# Side-chain swaps in a nanobody against an ArsR family transcriptional regulator

Target, an ArsR family transcriptional regulator: MVRHFKAELFRVLSHATRIRILDALREGPLTVRDLQQRLSVEQSSVSQHLAALRTKDLVEARREGTSVWYAVTDPATWQLLDIAREIYERQLTSNRAMLEALR

Starting nanobody binder, numbered sequentially along the chain: QVQLVESGGGLVQAGGSLRLSCAASGFTSSIRYVYWYRQAPGKEREWVAAIYIPTGTARYADSVKGRFTISRDNAKNTVYLQMNSLKPEDTAVYYCNVWVRDGGLDDGLYWGQGTQVTVSA

Computed backbone of the complex, before any changes:
Amino acid sequence: MVRHFKAELFRVLSHATRIRILDALREGPLTVRDLQQRLSVEQSSVSQHLAALRTKDLVEARREGTSVWYAVTDPATWQLLDIAREIYERQLTSNRAMLEALR
Amino acid sequence: QVQLVESGGGLVQAGGSLRLSCAASGFTSSIRYVYWYRQAPGKEREWVAAIYIPTGTARYADSVKGRFTISRDNAKNTVYLQMNSLKPEDTAVYYCNVWVRDGGLDDGLYWGQGTQVTVSA
């Protein structure tokens, strides 16, 4: 059960645009138009990615007047992304150290 | 009859402190997030801080980390922004924004009217 949940979660997260959407939402709720403008992607593409994120409860939507706003459901999602960044940064540091040793 | 009442703004010298409050009443659903934003004249609104009410997890914009602290008093349904070591560039109207739990009678997202903070050199 938990292994299946983890697999489905990482499958949803395995798209660069979805990661960019989640990172943009760190600054608070945004509309589809806000996300389209910030990410420079088509509105239909943003809507499809939000739908995918919403099926795994990674984002929530709320209506205010004629606008629909999105936010990340649980901030632990950003901790996941931060850990991935830390892994990448450690690899860059190790690669730089290896290259310096070869000079 | 949902109400958000912001207070605590004012004029302060650089290096000083202010404490903003965002008091919420009339909500039938539990509050999920409270955000603080600010907008200086001629500038776009920018996010300052957020608190996730269920866990108390706080996040801050880089420009205010170490100087500002967001906190909650769940009994009073109030969120505070403690602003220390204030700088002239912190001058703005500060807004709170409340995000409530999905499925409530109140549909989701509310803004306060704003409170002016002015930091003199």

All structures here are computed, so every effect on binding is a prediction rather than a measurement.

## 1. L109V

The binder's L109, in CDR3, rests against the target's E64 and W69. If L109V is introduced, the predicted verdict is essentially no change in binding. Valine touches target R62 instead, and binder Y35 loses contact with target G28. The shorter side chain seems to trade one patch for another, and the starting sequence remains the working design.

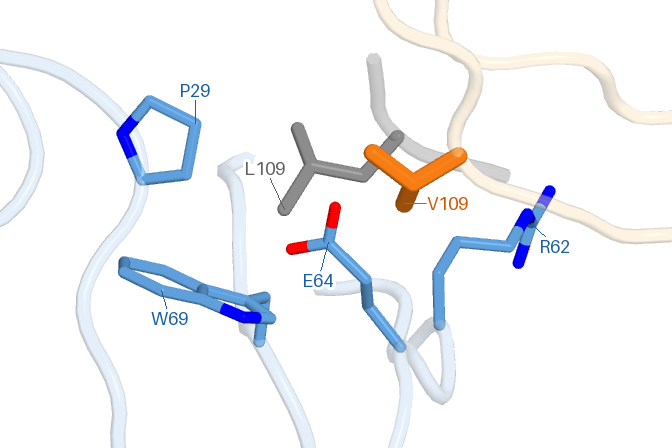
L109V beside target P29, R62, E64 and W69, with the old side chain gray, the new one orange and target residues blue. Throughout, dashed lines are the polar contacts of just the one model drawn; the text counts only contacts that most of the models share.

## 2. Y35K

In CDR1, the binder's Y35 lies against target G28 and P29. The Y35K variant is predicted to bind the target less well. No reliable bound structure emerges, and the swap is dropped. Lysine's long, charged side chain may be poorly accommodated beside a glycine and a proline, which offer no countercharge.

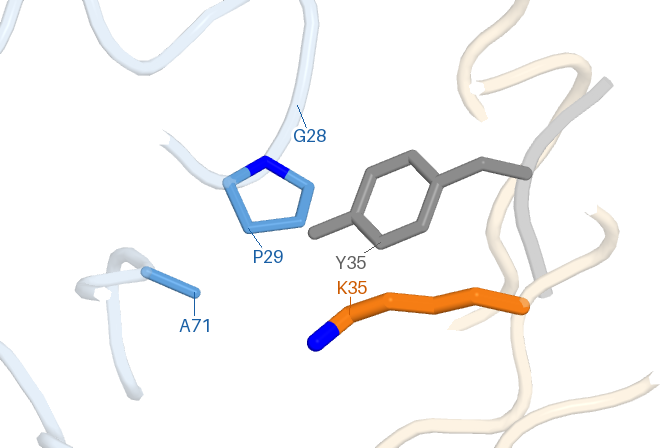
Y35K near target G28, P29 and A71.

## 3. D107I

The binder's D107, in CDR3, makes no consistent contact with the target. D107I likely leaves the binder neither tighter nor looser than the working design. Isoleucine finds no steady partner either, which probably explains why removing the charge matters so little in this variant. Aspartate stays.

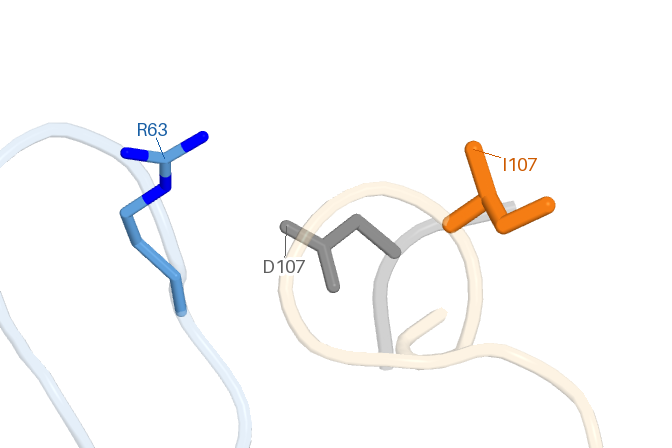
D107I near target R63.

## 4. L109I

L109I replaces the CDR3 leucine that touches target E64 and W69 with its isomer. The model suggests that the swap strengthens the interface. Isoleucine keeps both contacts and adds target R62, although binder Y35 again loses target G28. It branches close to the backbone like valine but is one carbon larger, which may let it span both patches. This variant becomes the working design.

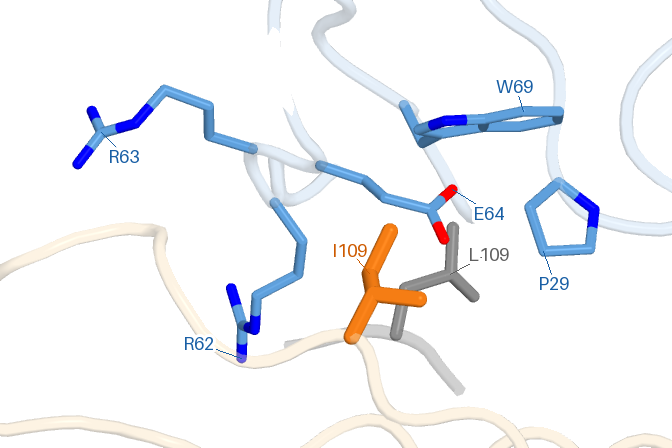
L109I among target P29, R62, R63, E64 and W69.

## 5. R101W

The binder's R101, in CDR3, only grazes target R62. With R101W, the computed verdict is a large impairment of binding. The variant has no dependable pose and is discarded. So faint a contact does not explain the loss, though the ring's bulk or the missing charge near target E60 could contribute.

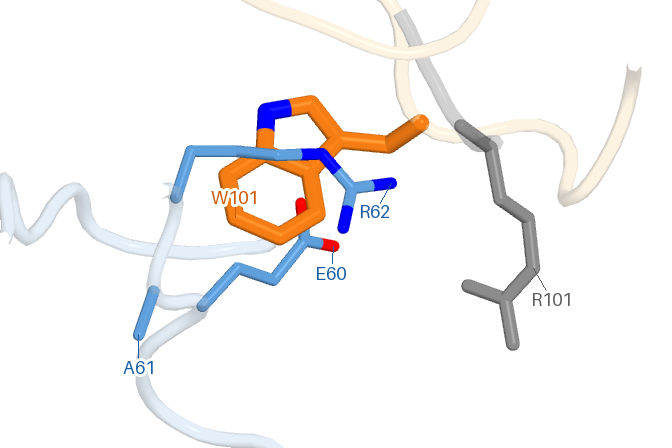
R101W beside target E60, A61 and R62.

## 6. I109E

Binder I109 lies across target R62, E64 and W69. The I109E variant is expected to bind much worse. The model cannot place it with confidence, and isoleucine is kept. Glutamate could in principle pair with target R62, but it also brings negative charge toward target E64 and removes nonpolar surface from beside W69.

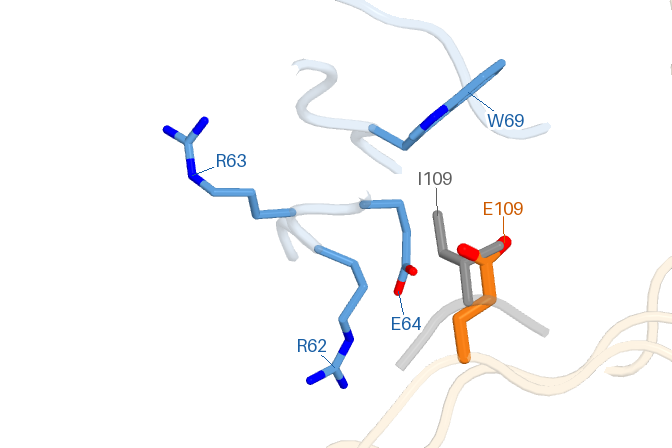
I109E near target R62, R63, E64 and W69.

## 7. Y33M

In CDR1, binder Y33 forms a hydrogen bond to the backbone of target V72. Y33M is predicted to make the nanobody a looser binder than the working design. Methionine holds no steady target contact, probably because it lacks both a rigid ring and a good hydrogen-bonding group. The swap is not carried forward.

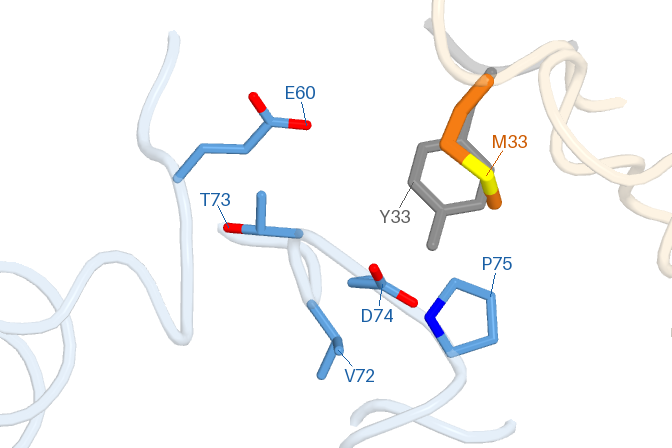
Y33M near target E60 and V72 through P75.

## 8. W99M

The binder's W99, in CDR3, nestles against target P29, E60, R62, W69, Y70 and A71. According to the model, W99M greatly weakens the interface. No convincing complex forms, and tryptophan is retained. Methionine is also hydrophobic, but a thin, flexible chain presumably cannot cover the surface that the broad indole ring does.

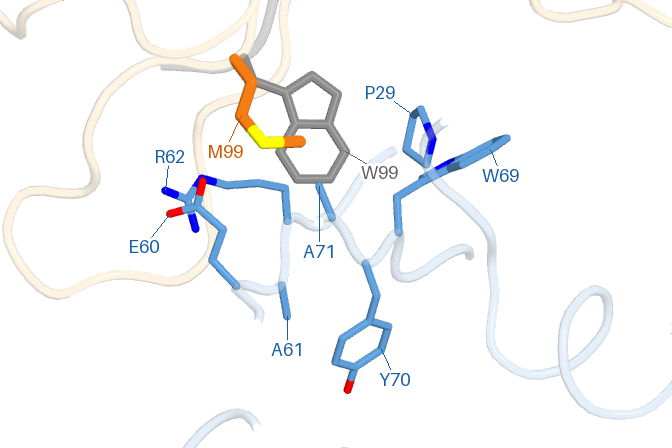
W99M among target P29, E60 through R62 and W69 through A71.

## 9. Y33W

Y33W enlarges the CDR1 ring that hydrogen-bonds to the target's V72 backbone. If it is introduced, the predicted result is improved binding. Tryptophan preserves that bond and also leans on target P75 and W78. The indole apparently combines a hydrogen-bond donor, which methionine lacks, with more nonpolar surface than tyrosine offers. The working design now carries L109I+Y33W.

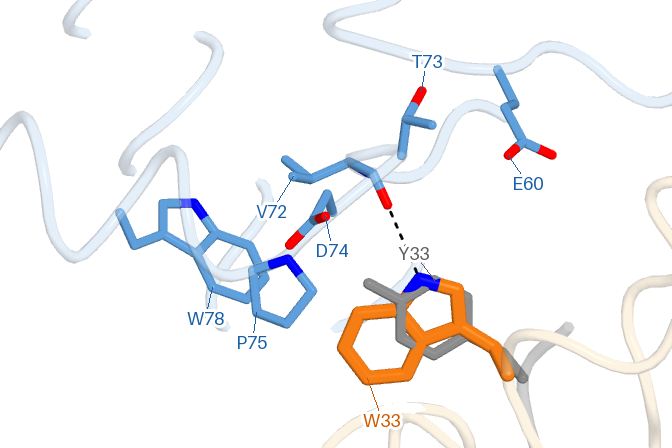
Y33W beside target E60, V72 through P75 and W78.

## 10. Y35N

In the working design, binder Y35 touches target P29. The Y35N variant is predicted to bind far better. Asparagine still meets P29, and the gains appear elsewhere: binder Y52 hydrogen-bonds to the target's T73 backbone, binder R101 rests on target E60, and the backbone of binder G108 bonds to target R62. A small, neutral side chain may let the surfaces settle together in a way that neither tyrosine nor lysine allows. Y35N joins the working design.

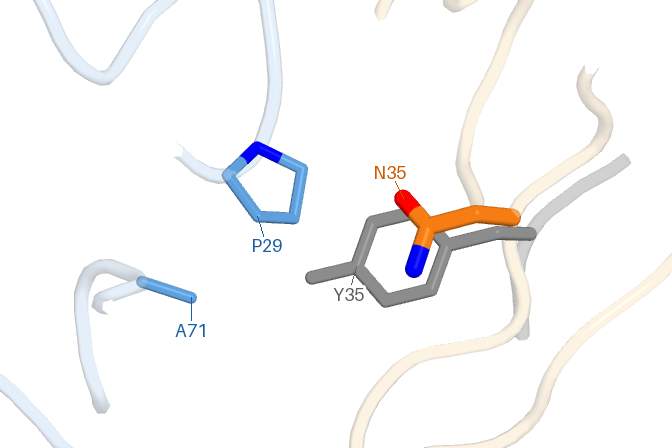
Y35N near target P29 and A71.

## 11. Y52N

The binder's Y52, in CDR2, bonds to the target's T73 backbone and lies against D74 and P75. Y52N likely makes the nanobody a much looser binder. Its pose is uncertain, and the swap is set aside. Asparagine can form hydrogen bonds, but it may be too short here and has no ring to lay against the proline.

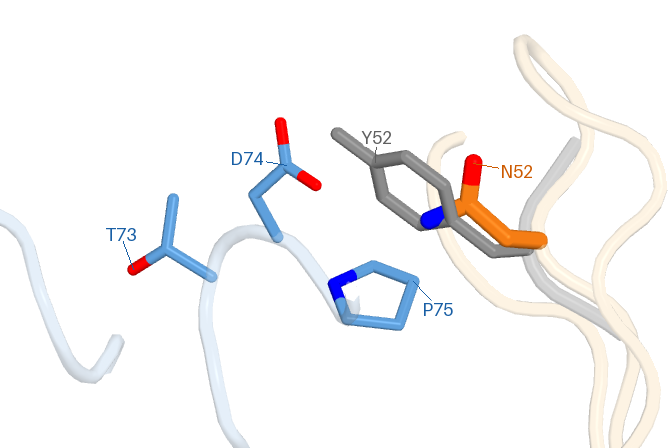
Y52N, laid onto the earlier design's pose, near target T73, D74 and P75.

## 12. W99V

W99V puts a small, branched residue in place of the ring contacting target P29, E60, R62 and W69 through A71. The model indicates a much weaker interface. Valine merely brushes P29, E60 and R62. Binder N35 loses target P29, binder Y52 its bond to target T73, and binder R101 a salt bridge with target D57. New contacts from binder R32 to target E60 and binder R59 to target R26 do not compensate, and R32 ends up near the like-charged target R62. The large ring appears to seat the surrounding interface, and it stays.

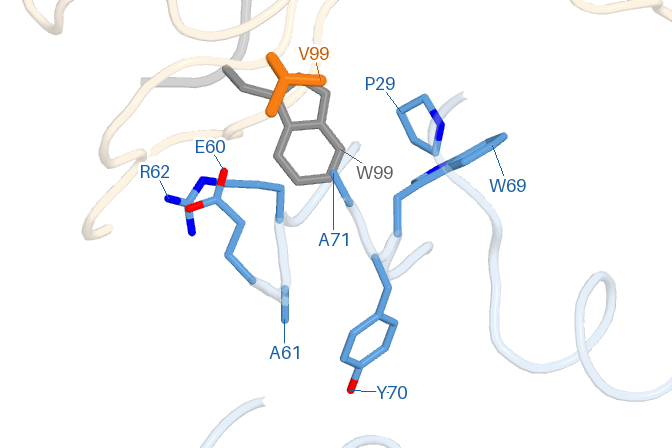
W99V among target P29, E60 through R62 and W69 through A71.

## 13. Y52H

Y52H places a smaller ring at the CDR2 position that meets target T73, D74 and P75. For this swap, the computed verdict is little or no change in binding. Histidine keeps the T73 backbone bond and the P75 contact but loses D74, while binder R32 gains its own bond to the T73 backbone. A hydrogen-bonding aromatic ring seems sufficient, but with no clear gain the working design keeps tyrosine.

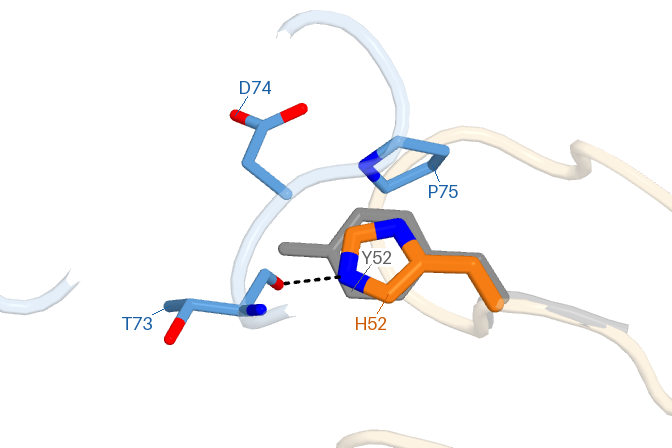
Y52H beside target T73, D74 and P75.

## 14. R32L

In CDR1, binder R32 forms a salt bridge with target E60. The R32L variant is expected to bind far worse. Leucine scarcely reaches target E60 and R62. Binder R101 also stops resting against E60, and binder D107 loses the contact and salt bridge it has by now acquired with target R62. Removing one charge pair seems to unsettle a wider polar network, so arginine remains.

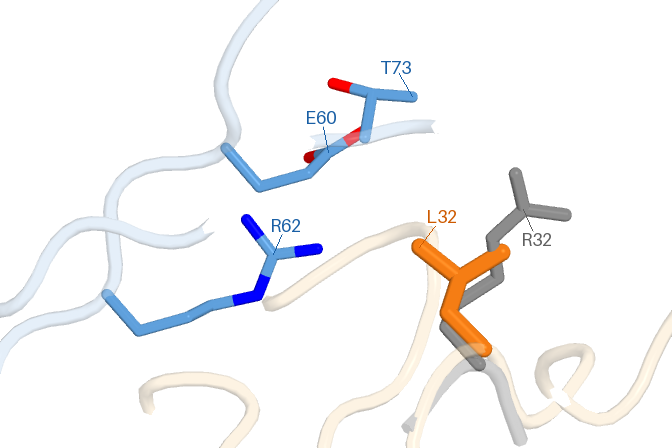
R32L near target E60, R62 and T73.

## 15. R32Y

R32Y exchanges the same arginine, paired with target E60, for a neutral, polar ring. It is predicted to make the nanobody a looser binder than the working design. Tyrosine touches E60 and hydrogen-bonds to both it and target R62, but binder Y52 loses its bond to target T73, binder W99 its contact with E60, and binder R101 its bridge to target D57. Hydrogen bonding may partly replace the charge pair, which would explain a milder loss than with leucine. The swap is not kept.

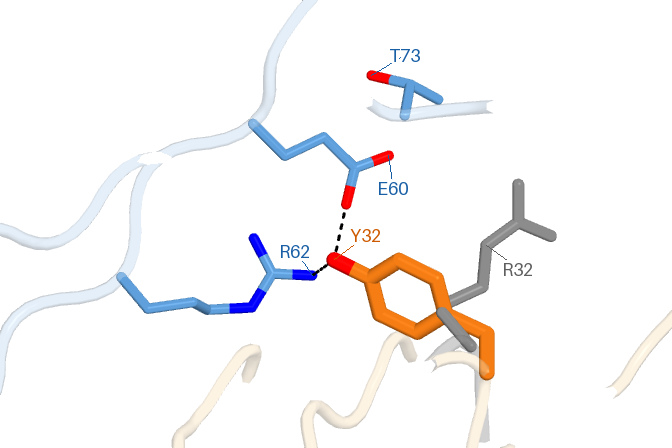
R32Y near target E60, R62 and T73.

## 16. Y52R

Y52R introduces a positive charge where the binder's tyrosine bonds to target T73 and covers D74 and P75. In the model, the swap severely weakens the interface. No trustworthy pose is found, and tyrosine stays. Although the acidic D74 is nearby, this site seems to prefer an aromatic ring to a long, flexible cation.

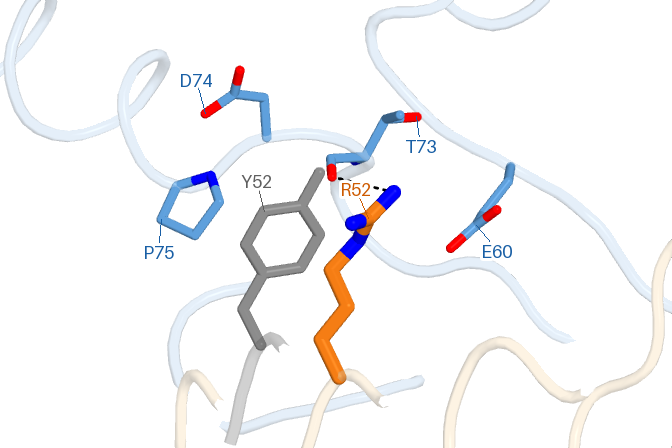
Y52R near target E60, T73, D74 and P75.

## What the predictions favor

The best design overall carries Y33W+Y35N+L109I. Its modelled interface is confident, and it is predicted to bind far better than the starting nanobody.

Final sequence: QVQLVESGGGLVQAGGSLRLSCAASGFTSSIRWVNWYRQAPGKEREWVAAIYIPTGTARYADSVKGRFTISRDNAKNTVYLQMNSLKPEDTAVYYCNVWVRDGGLDDGIYWGQGTQVTVSA

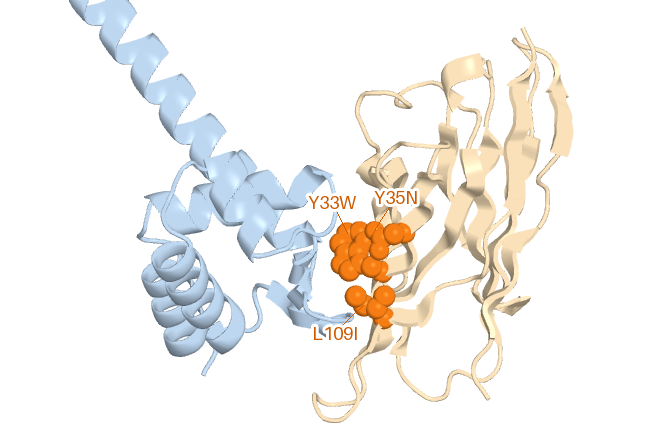
The whole final complex, with the target pale blue, the binder pale orange and side chains that differ from the start as orange spheres.

The predictions favor aromatic rings at three binder positions. W99 covers the target's strand residues E60, R62 and W69 through A71, together with P29, and neither smaller hydrophobic residue tried can replace it. Position 33 does best with tryptophan, which bonds to the target's V72 backbone while touching P75 and W78. Position 52 accepts tyrosine or histidine against target T73 and P75, but not asparagine or arginine.

Around these rings, the models favor arginine at binder positions 32 and 101, both paired with target E60 in the final design, with R101 also reaching target D57. Binder D107, dispensable early on, ends up paired with target R62. Binder position 109 does best with isoleucine, which finally rests on R62 alone, and position 35 with a small, neutral asparagine beside target P29.

The changes to avoid, on these predictions, are shrinking W99, removing the rings at 33 or 52, neutralizing R32, placing tryptophan at 101, and introducing lysine at 35 or glutamate at 109.